The target was a DUF4130 domain-containing protein from Alistipes: MLVFRYDKSFDGLLSALFDAYSMRAFPEALIGPGEPEPLFTERVHDVATDEAHAGRVWRGLERRLTARTRSMFVYAWHGEQPQGDLLMLRCLRRVFDEGGGVVADQADPDMKSLFQLALKVSHERERLKQFVRLQKAADGTYFAAVTPEHDALPLAVDYFTDRFADQRWLIYDRRRDCGYYYDGHTARCVTLEDDRGMIADKLADEWLAEDERQFQLLWKNYFRALAIPQRINERQQRRMMPRRYWKHLTEME

The starting design was a 64-residue minibinder: MELSAEEAVDAFFLGVDLAKRFMRENGEPYDPDKIYRRGPEVLKAYRRNGPLSEEEIYEIFRRS

A model of the two together, with the target as the first chain:
């Protein structure tokens, strides 16, 4: 079995595809940093994430796929389904080998699975846009907490930035322990992780409260007079698709 | 009828869009598996008959 190890970033996945063509050898499995090798592994190739190689792959996709079809891959990436990255790699291989028309091949179980995943993520993105309720904290920042099944919040950030452009806000994904903070100019992915103790420990205790409303009330009550340190979540940022790939994301709804 | 790759993809996504709208108008819960079954029927019909009206496509969905 040939296995590729990559950093679990989207540029890393595109670099893996680039490497597979360069080597004339495609992986049967993908693993992340520090993950154990699958049974019957004969060779592990370590993929170096290379923005230039990823860019060449992406430009090849732009020549073969419409914006609507590229959006399908963007949505599916955020689905976080087990082995969804390998599924995506196989679908991308078919696109390069056969052309963009293969996305309409409904006899292909991989394309079917990828499309259904993209539909699920797109639907959850729409639900976030419809149902997120921001509440104003004592420091003037608007706050909401969410628990989406898929990593759909990044795909909705532009909507919230446009709708609440003149307000500071934080939307926090409790399932992934990260959020987006908008300072009135730029939205950034942040975490409230415990690097310095007491504030993060209080938030950790309150993760036992499953109600988003309870979390929002605790935010308002406990952090009224204090700025909460927001840290960039480097692990989540590596997993996020760079904005250059989804800048003109086409609605799937 | 033979479709270009672009025409096939366009017909496929038209089928997806209309399947979602049909389900919404009939009060069906959002179901990617059902969308997947109904959407590609438009592509099949386009290959047999050429472009169809929305009402002709809805008739296909009623039968499926």
């Amino acid at each position: 079995m040939l296995v590729f190890r990559y950093d679990k970033s989207f540029d890393g996945l595109l670099s893996a595809l680039f490497d597979a063509y360069s080597m004339r050898a495609f992986p049967e499995a993908l693993i992340g940093p520090g993950e154990p090798e699958p049974l019957f592994t004969e060779r592990v190739h370590d993929v170096a994430t290379d923005e230039a190689h990823a860019g060449r792959v992406w430009r090849g996709l732009e020549r073969r796929l419409t914006a609507r079809t590229r959006s399908m891959f963007v949505y599916a990436w955020h689905g976080e389904q087990p082995q969804g990255d390998l599924l995506m790699l196989r679908c991308l291989r078919r696109v390069f080998d056969e052309g963009g028309g293969v996305v309409a091949d409904q006899a292909d179980p991989d394309m079917k699975s990828l499309f259904q995943l993209a539909l699920k993520v797109s639907h959850e993105r729409e639900r976030l846009k419809q149902f997120v309720r921001l509440q104003k904290a004592a420091d003037g920042t608007y706050f909401a907490a969410v628990t989406p099944e898929h990593d759909a919040l990044p795909l909705a950030v532009d909507y919230f930035t446009d709708r609440f452009a003149d307000q500071r806000w934080l939307i926090y994904d409790r399932r992934r322990d990260c959020g987006y903070y908008y300072d009135g100019h730029t939205a950034r992915c942040v975490t409230l992780e415990d690097d310095r103790g007491m504030i993060a420990d209080k938030l950790a205790d309150e993760w036992l409260a499953e109600d988003e409303r309870q979390f929002q009330l605790l935010w308002k009550n406990y952090f009224r007079a204090l700025a909460i340190p927001q840290r960039i979540n480097e692990r989540q940022q590596r997993r996020m698709m760079p904005r250059r790939y989804w800048k003109h994301l086409t609605e799937m709804e | 009828m033979e479709l270009s790759a672009e025409e096939a993809v366009d017909a496929f996504f038209l089928g997806v869009d209309l399947a979602k709208r049909f389900m919404r108008e009939n009060g069906e819960p959002y179901d990617p598996d059902k969308i997947y079954r109904r959407g590609p029927e438009v592509l099949k019909a386009y290959r047999r008959n050429g472009p169809l009206s929305e009402e002709e496509i809805y008739e296909i969905f009623r039968r499926s």

The site was largely helical. From the binder's first helix, Phe12, Phe13 and Val16 gathered around target Phe115, Val9 lay against target Gly101 and Val103, and Asp17 formed a salt bridge with target Arg68. In the binder's loop, Tyr30 reached target Leu119 and His123. Its second helix ran along target Lys112, Gln116, Leu119 and Lys120, and brought Pro40 against Gln106 in a target loop.

Every structure described here, and every gain, loss or neutral effect, was a computational estimate rather than a measurement.

## Mutant 1: Tyr30 to Leu

Carrying tyrosine 30 to leucine, the binder was predicted to interact more weakly than the starting design, which remained the running best. The loop tyrosine had hydrogen-bonded to the backbone of target Leu119 and rested against target His123. Leucine offered neither a hydroxyl nor an aromatic ring, a plausible reason for the loss, although it could not be placed reliably.

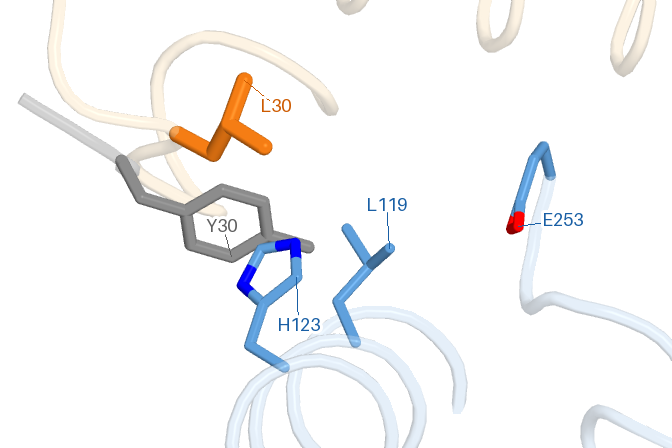
Tyrosine 30 (gray) to leucine (orange), with target Leu119, His123 and Glu253 in blue. Here and below, any dashes link polar atoms that lie close in one sampled model; the text goes by what most predictions agree on, which may be fewer bonds.

## Mutant 2: Tyr30 to His

Changing tyrosine 30 to histidine gave what was probably a worse binder than the running best, by prediction. Histidine kept a ring and the ability to hydrogen-bond, but its pose was uncertain. Being shorter than tyrosine, it may have been unable to reach the backbone of target Leu119.

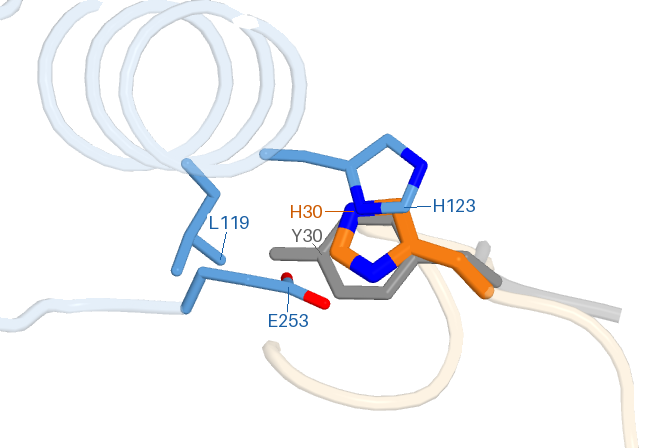
Tyrosine 30 to histidine, with target Leu119, His123 and Glu253.

## Mutant 3: Pro40 to Glu

In the proline 40 to glutamate mutant, predicted recognition of the target was far better, and this became the running best. Proline, in the second helix, had simply leaned on target Gln106. Glutamate kept that contact and added a hydrogen bond to Gln106 through its own backbone. Proline lacks a backbone amide hydrogen and strains helices, so its removal may have been part of the benefit.

Elsewhere, binder Tyr30 gained packing against target Leu119, and binder Leu43 against Gln106. Binder Val9 and Phe12 lost their contacts with target Val103 and Ala104, respectively.

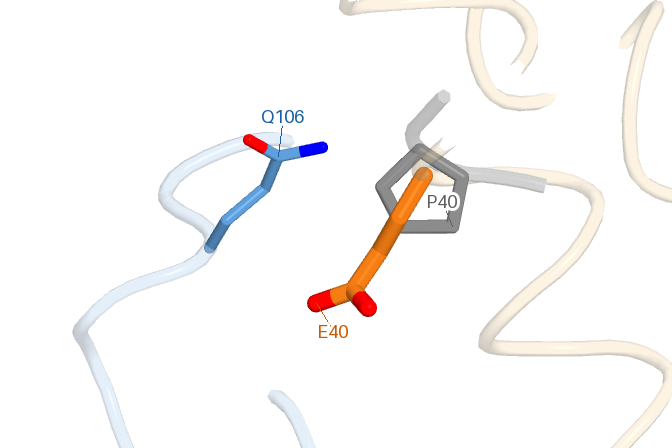
Proline 40 to glutamate, with target Gln106.

## Mutant 4: Lys44 to Arg

Our calculations indicated that lysine 44 to arginine was roughly neutral toward complex formation, so the running best kept its lysine. That second-helix residue had lain against target Gln106, whereas arginine only grazed it. Both side chains are long, positive and comfortable in a helix, which may have mattered more than the closeness of this contact.

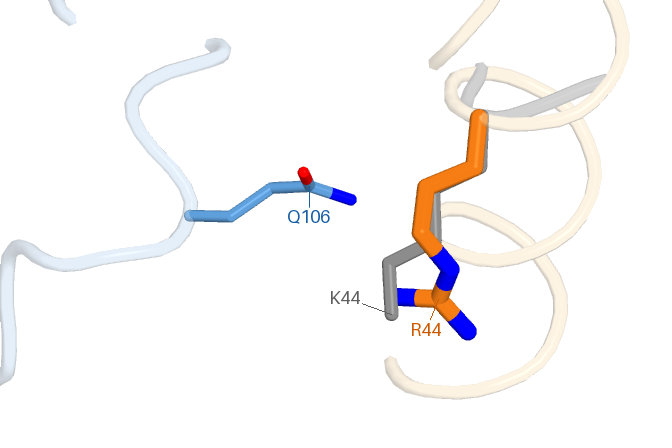
Lysine 44 to arginine, with target Gln106.

## Mutant 5: Phe12 to Gln

With phenylalanine 12 to glutamine, the modelled complex stayed about as strong as the running best, and the substitution was not kept. The first-helix ring had sat against target Phe115. Glutamine only brushed target Val103, Ala104 and Phe115, while binder Leu43 picked up a contact with Ala104. That a polar residue could stand in suggested that the aromatic ring brought little net benefit.

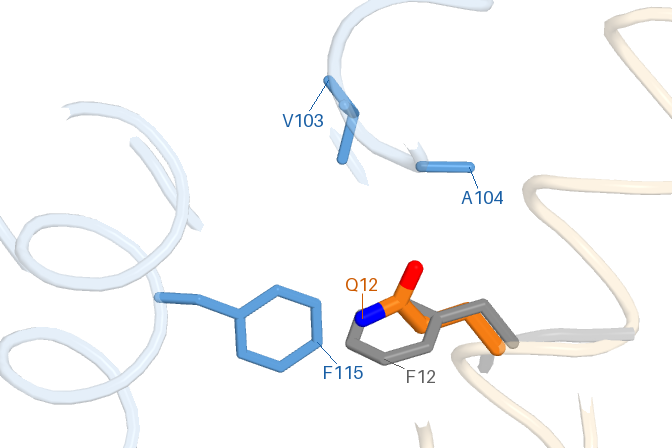
Phenylalanine 12 to glutamine, with target Val103, Ala104 and Phe115.

## Mutant 6: Lys20 to Glu

Carrying lysine 20 to glutamate, the binder formed a far weaker predicted interaction than the running best. This first-helix lysine had been close to target Arg68, another positive charge, so a reversal might have looked attractive. Yet glutamate formed no salt bridge with Arg68 and made only glancing contact with target Leu119. The contacts did not explain so large a loss, though repulsion from binder Asp17, one turn away, was a possibility.

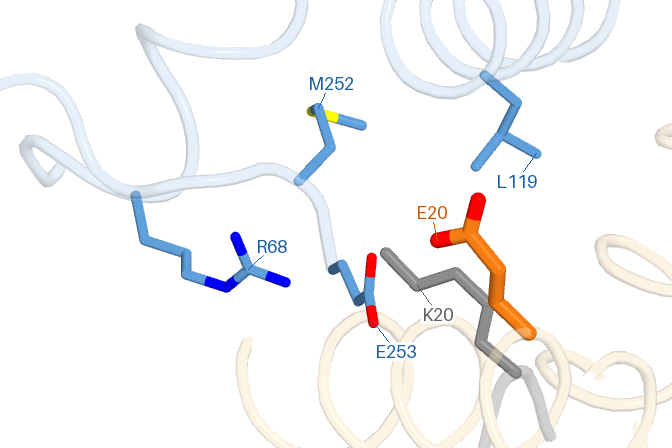
Lysine 20 to glutamate, with target Arg68, Leu119, Met252 and Glu253.

## Mutant 7: Lys44 to Pro

The prediction for lysine 44 to proline was a much worse binder than the running best. Like lysine, proline lay against target Gln106, but neighboring binder Leu43 lost its hold on that residue, while binder Phe12 regained target Ala104. Since arginine had been tolerated with little contact, the likelier cause was proline distorting the second helix.

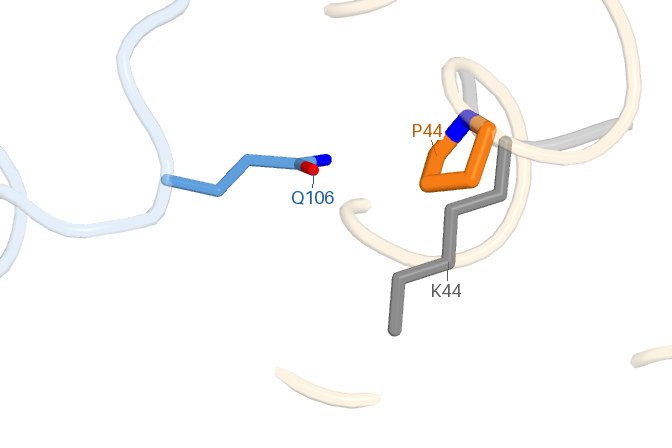
Lysine 44 to proline, with target Gln106.

## Mutant 8: Tyr30 to Asn

In the tyrosine 30 to asparagine mutant, computed recognition was far poorer. In the running best, tyrosine lay against both target Leu119 and His123 while hydrogen-bonding to the Leu119 backbone. Asparagine had no dependable pose. Its amide could form hydrogen bonds in principle, but it probably lacked the reach and broad surface of tyrosine.

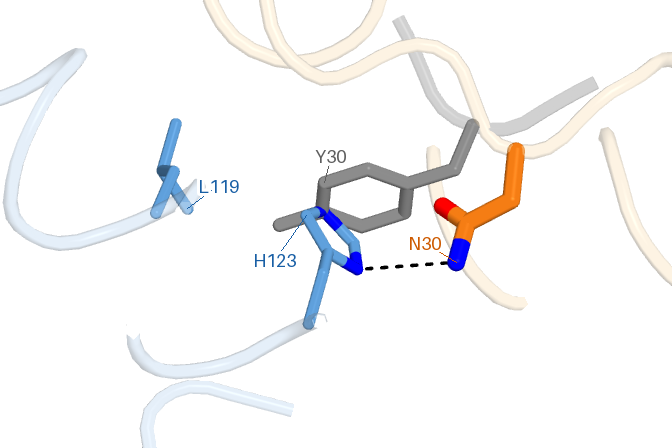
Tyrosine 30 to asparagine, with target Leu119 and His123.

## Mutant 9: Glu40 to Arg

Our calculations indicated that glutamate 40 to arginine strongly disfavored complex formation relative to the running best. Glutamate had supplied packing and a backbone hydrogen bond to target Gln106, whereas arginine's placement was unresolved. Arginine also has a backbone amide hydrogen, so merely avoiding proline did not appear sufficient. Glutamate's negative charge or smaller size probably mattered too.

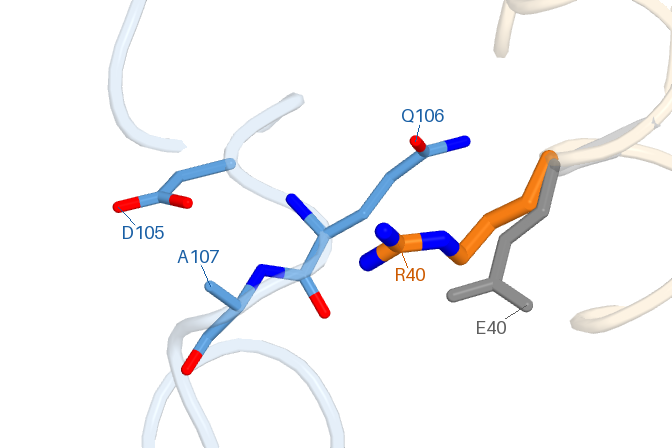
Glutamate 40 to arginine, laid onto the earlier design's pose, with target Asp105, Gln106 and Ala107.

## Mutant 10: Val9 to Ile

Owing to valine 9 to isoleucine, the modelled complex weakened relative to the running best. Both residues sat against target Gly101 from the first helix, so the contacts offered no clear explanation. Packing against glycine brings a side chain close to the backbone, and there may have been little room for an extra carbon.

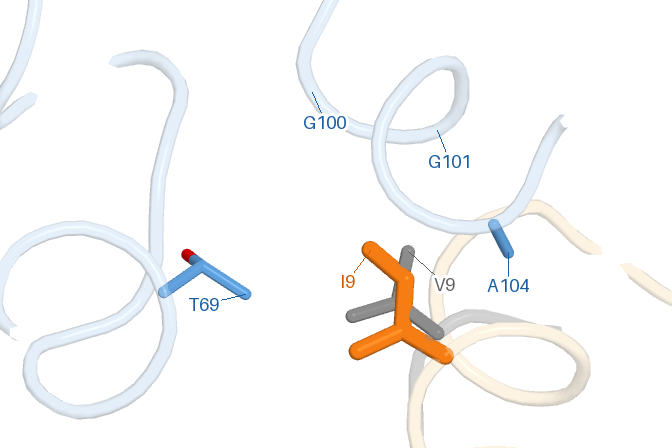
Valine 9 to isoleucine, with target Thr69, Gly100, Gly101 and Ala104.

## Mutant 11: Tyr30 to Met

Carrying tyrosine 30 to methionine, the binder was expected to hold the target far more weakly than the running best. No trustworthy arrangement emerged to replace tyrosine's contacts with target Leu119 and His123. Methionine offered length and hydrophobicity, but a flexible chain was apparently a poor substitute for a rigid ring tipped with a hydrogen-bond donor.

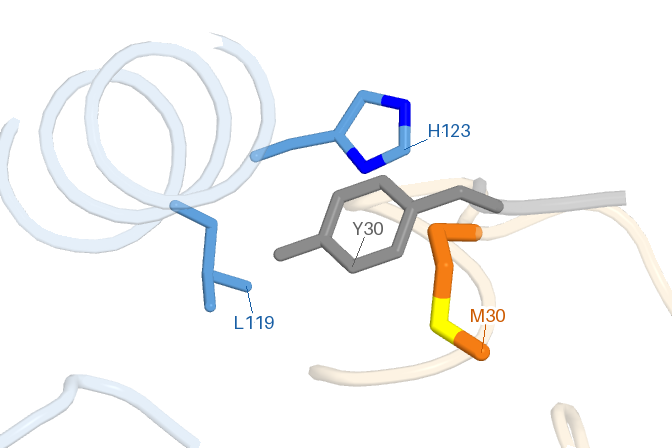
Tyrosine 30 to methionine, with target Leu119 and His123.

## Mutant 12: Tyr30 to Leu, with Glu40

Tyrosine 30 to leucine, now made in the running best that carried Glu40, was predicted to give a far worse binder. Leucine only skimmed target His123, and both the packing against target Leu119 and the hydrogen bond to its backbone were gone. This supported the inference that the loop needed tyrosine's reach and hydroxyl in either background.

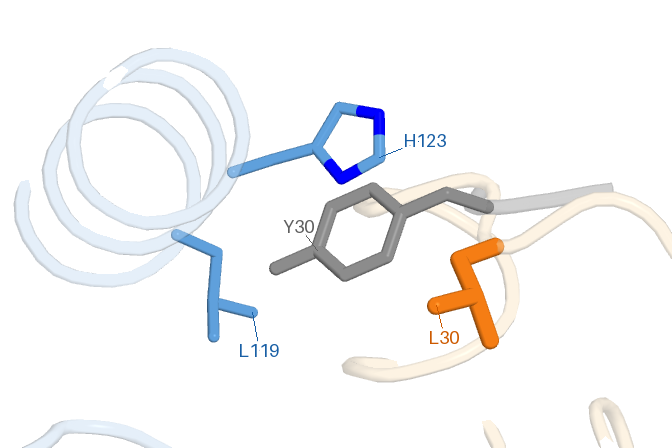
Tyrosine 30 to leucine, with target Leu119 and His123.

## Mutant 13: Phe12 to Leu

In the phenylalanine 12 to leucine mutant, predicted recognition was far better, and Leu12 joined Glu40 in the running best. Leucine preserved the contact with target Phe115, and the gains appeared nearby: binder Val9 recovered target Val103, and binder Phe13 reached target Met72. A smaller hydrophobic residue may have let the first helix settle more snugly. Glutamine had also been less bulky than phenylalanine, but its polarity perhaps cancelled that advantage.

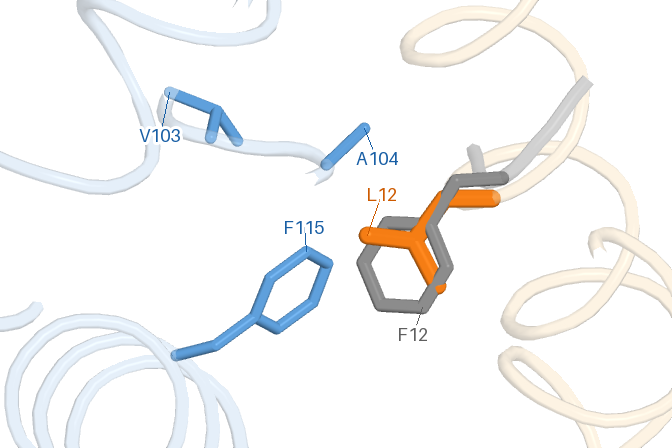
Phenylalanine 12 to leucine, with target Val103, Ala104 and Phe115.

## Mutant 14: Leu12 to Ala

Our calculations indicated that leucine 12 to alanine strongly disfavored complex formation, so the running best kept leucine. That side chain had met target Phe115, whereas alanine could not be positioned with confidence. A lone methyl group probably left too much space unfilled. Taken together, the substitutions here pointed to an optimum at intermediate size.

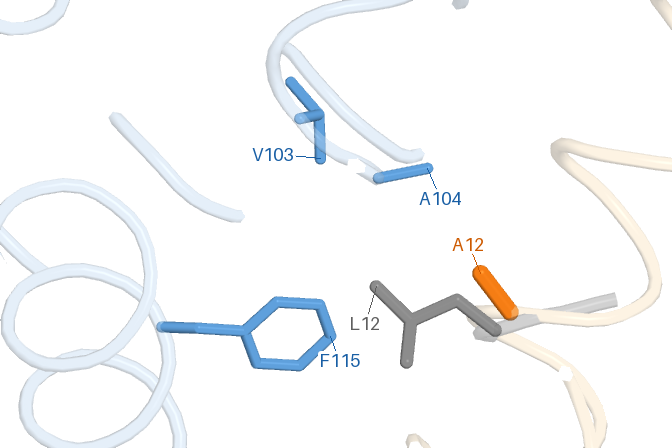
Leucine 12 to alanine, laid onto the earlier design's pose, with target Val103, Ala104 and Phe115.

## Mutant 15: Phe13 to Ser

Owing to phenylalanine 13 to serine, the computed complex became much weaker than the running best. This first-helix ring had spanned target Arg68, Thr69, Met72 and Phe115. Serine retained only Arg68, to which it added a hydrogen bond. Binder Leu12 gained target Ala104, but binder Val9 lost target Val103. The new polar bond apparently could not repay the loss of so much packed surface.

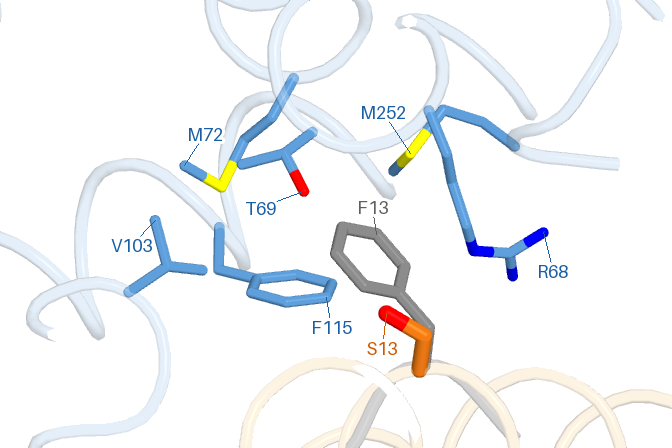
Phenylalanine 13 to serine, with target Arg68, Thr69, Met72, Val103, Phe115 and Met252.

## Mutant 16: Ala5 to Gly

Carrying alanine 5 to glycine, the binder roughly matched the running best in predicted strength, and alanine was retained. Either residue, early in the first helix, made only faint contact with target Gly101, and in the mutant binder Leu12 also met target Ala104. Glycine usually destabilizes helices, but the cost may have been small so near the end of one.

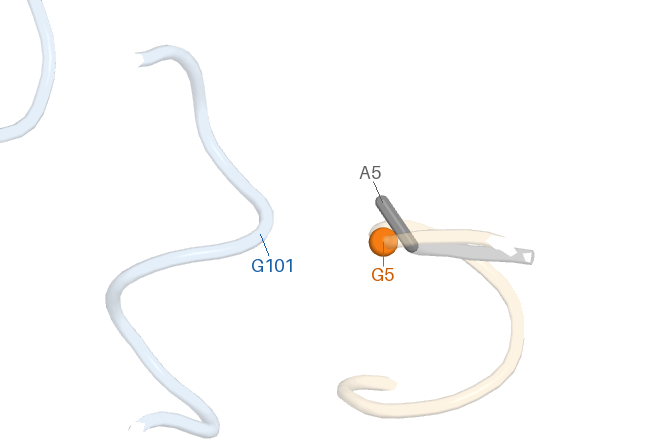
Alanine 5 to glycine, with target Gly101.

## Mutant 17: Val16 to Ala

Valine 16 to alanine was computed to be a probably neutral change, and the running best stood. Alanine still reached target Phe115 from the first helix, as valine had. New contacts also appeared between binder Glu6 and target Thr66, and between binder Lys20 and target Leu119. These, or alanine's preference for helices, may have offset the lost bulk.

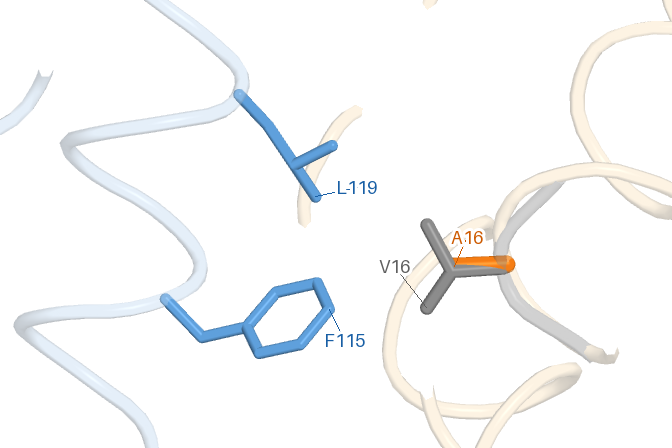
Valine 16 to alanine, with target Phe115 and Leu119.

## The final design

The overall best carried proline 40 to glutamate and phenylalanine 12 to leucine. It had a confidently modelled interface and was predicted to bind far better than the start.

Its sequence was: MELSAEEAVDALFLGVDLAKRFMRENGEPYDPDKIYRRGEEVLKAYRRNGPLSEEEIYEIFRRS

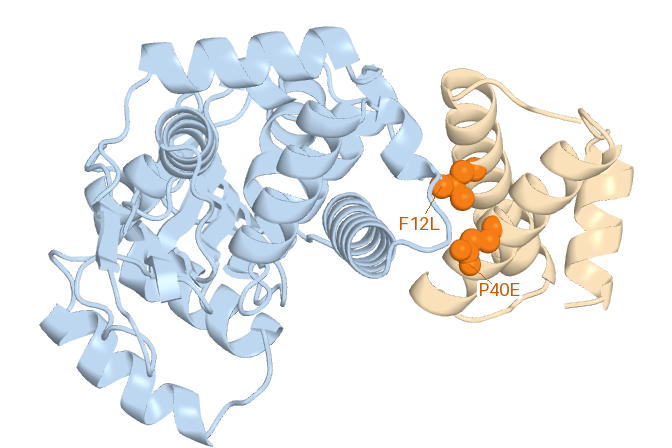
The whole final complex, with the target in pale blue, the binder in pale orange, and binder Leu12 and Glu40 as orange spheres.

## What this target wanted from a binder

On the binder's first helix, the predictions favored carefully sized hydrophobic residues around target Phe115. Phenylalanine at 13 provided broad packing, leucine at 12 outperformed larger, smaller and polar alternatives, and valine at 9 suited target Gly101 better than isoleucine did. Positions 5 and 16 tolerated smaller residues without benefit.

In the binder's loop, they favored tyrosine at 30 over every replacement tried, probably because it both packed against target Leu119 and His123 and hydrogen-bonded to the Leu119 backbone. On the second helix, they favored glutamate at 40, facing target Gln106. In the final model, binder Leu43 and Lys44 also lay against that glutamine, and binder Arg47 hydrogen-bonded to it. The Asp17 salt bridge and the contacts of binder Pro32, Asp33, Ile35 and Tyr36 persisted, but their importance was untested.

The predictions argued against shrinking binder position 13 to serine or position 12 to alanine, placing proline at 40 or 44, and reversing the charge at 20 or 40, even where a nearby like charge made reversal look inviting.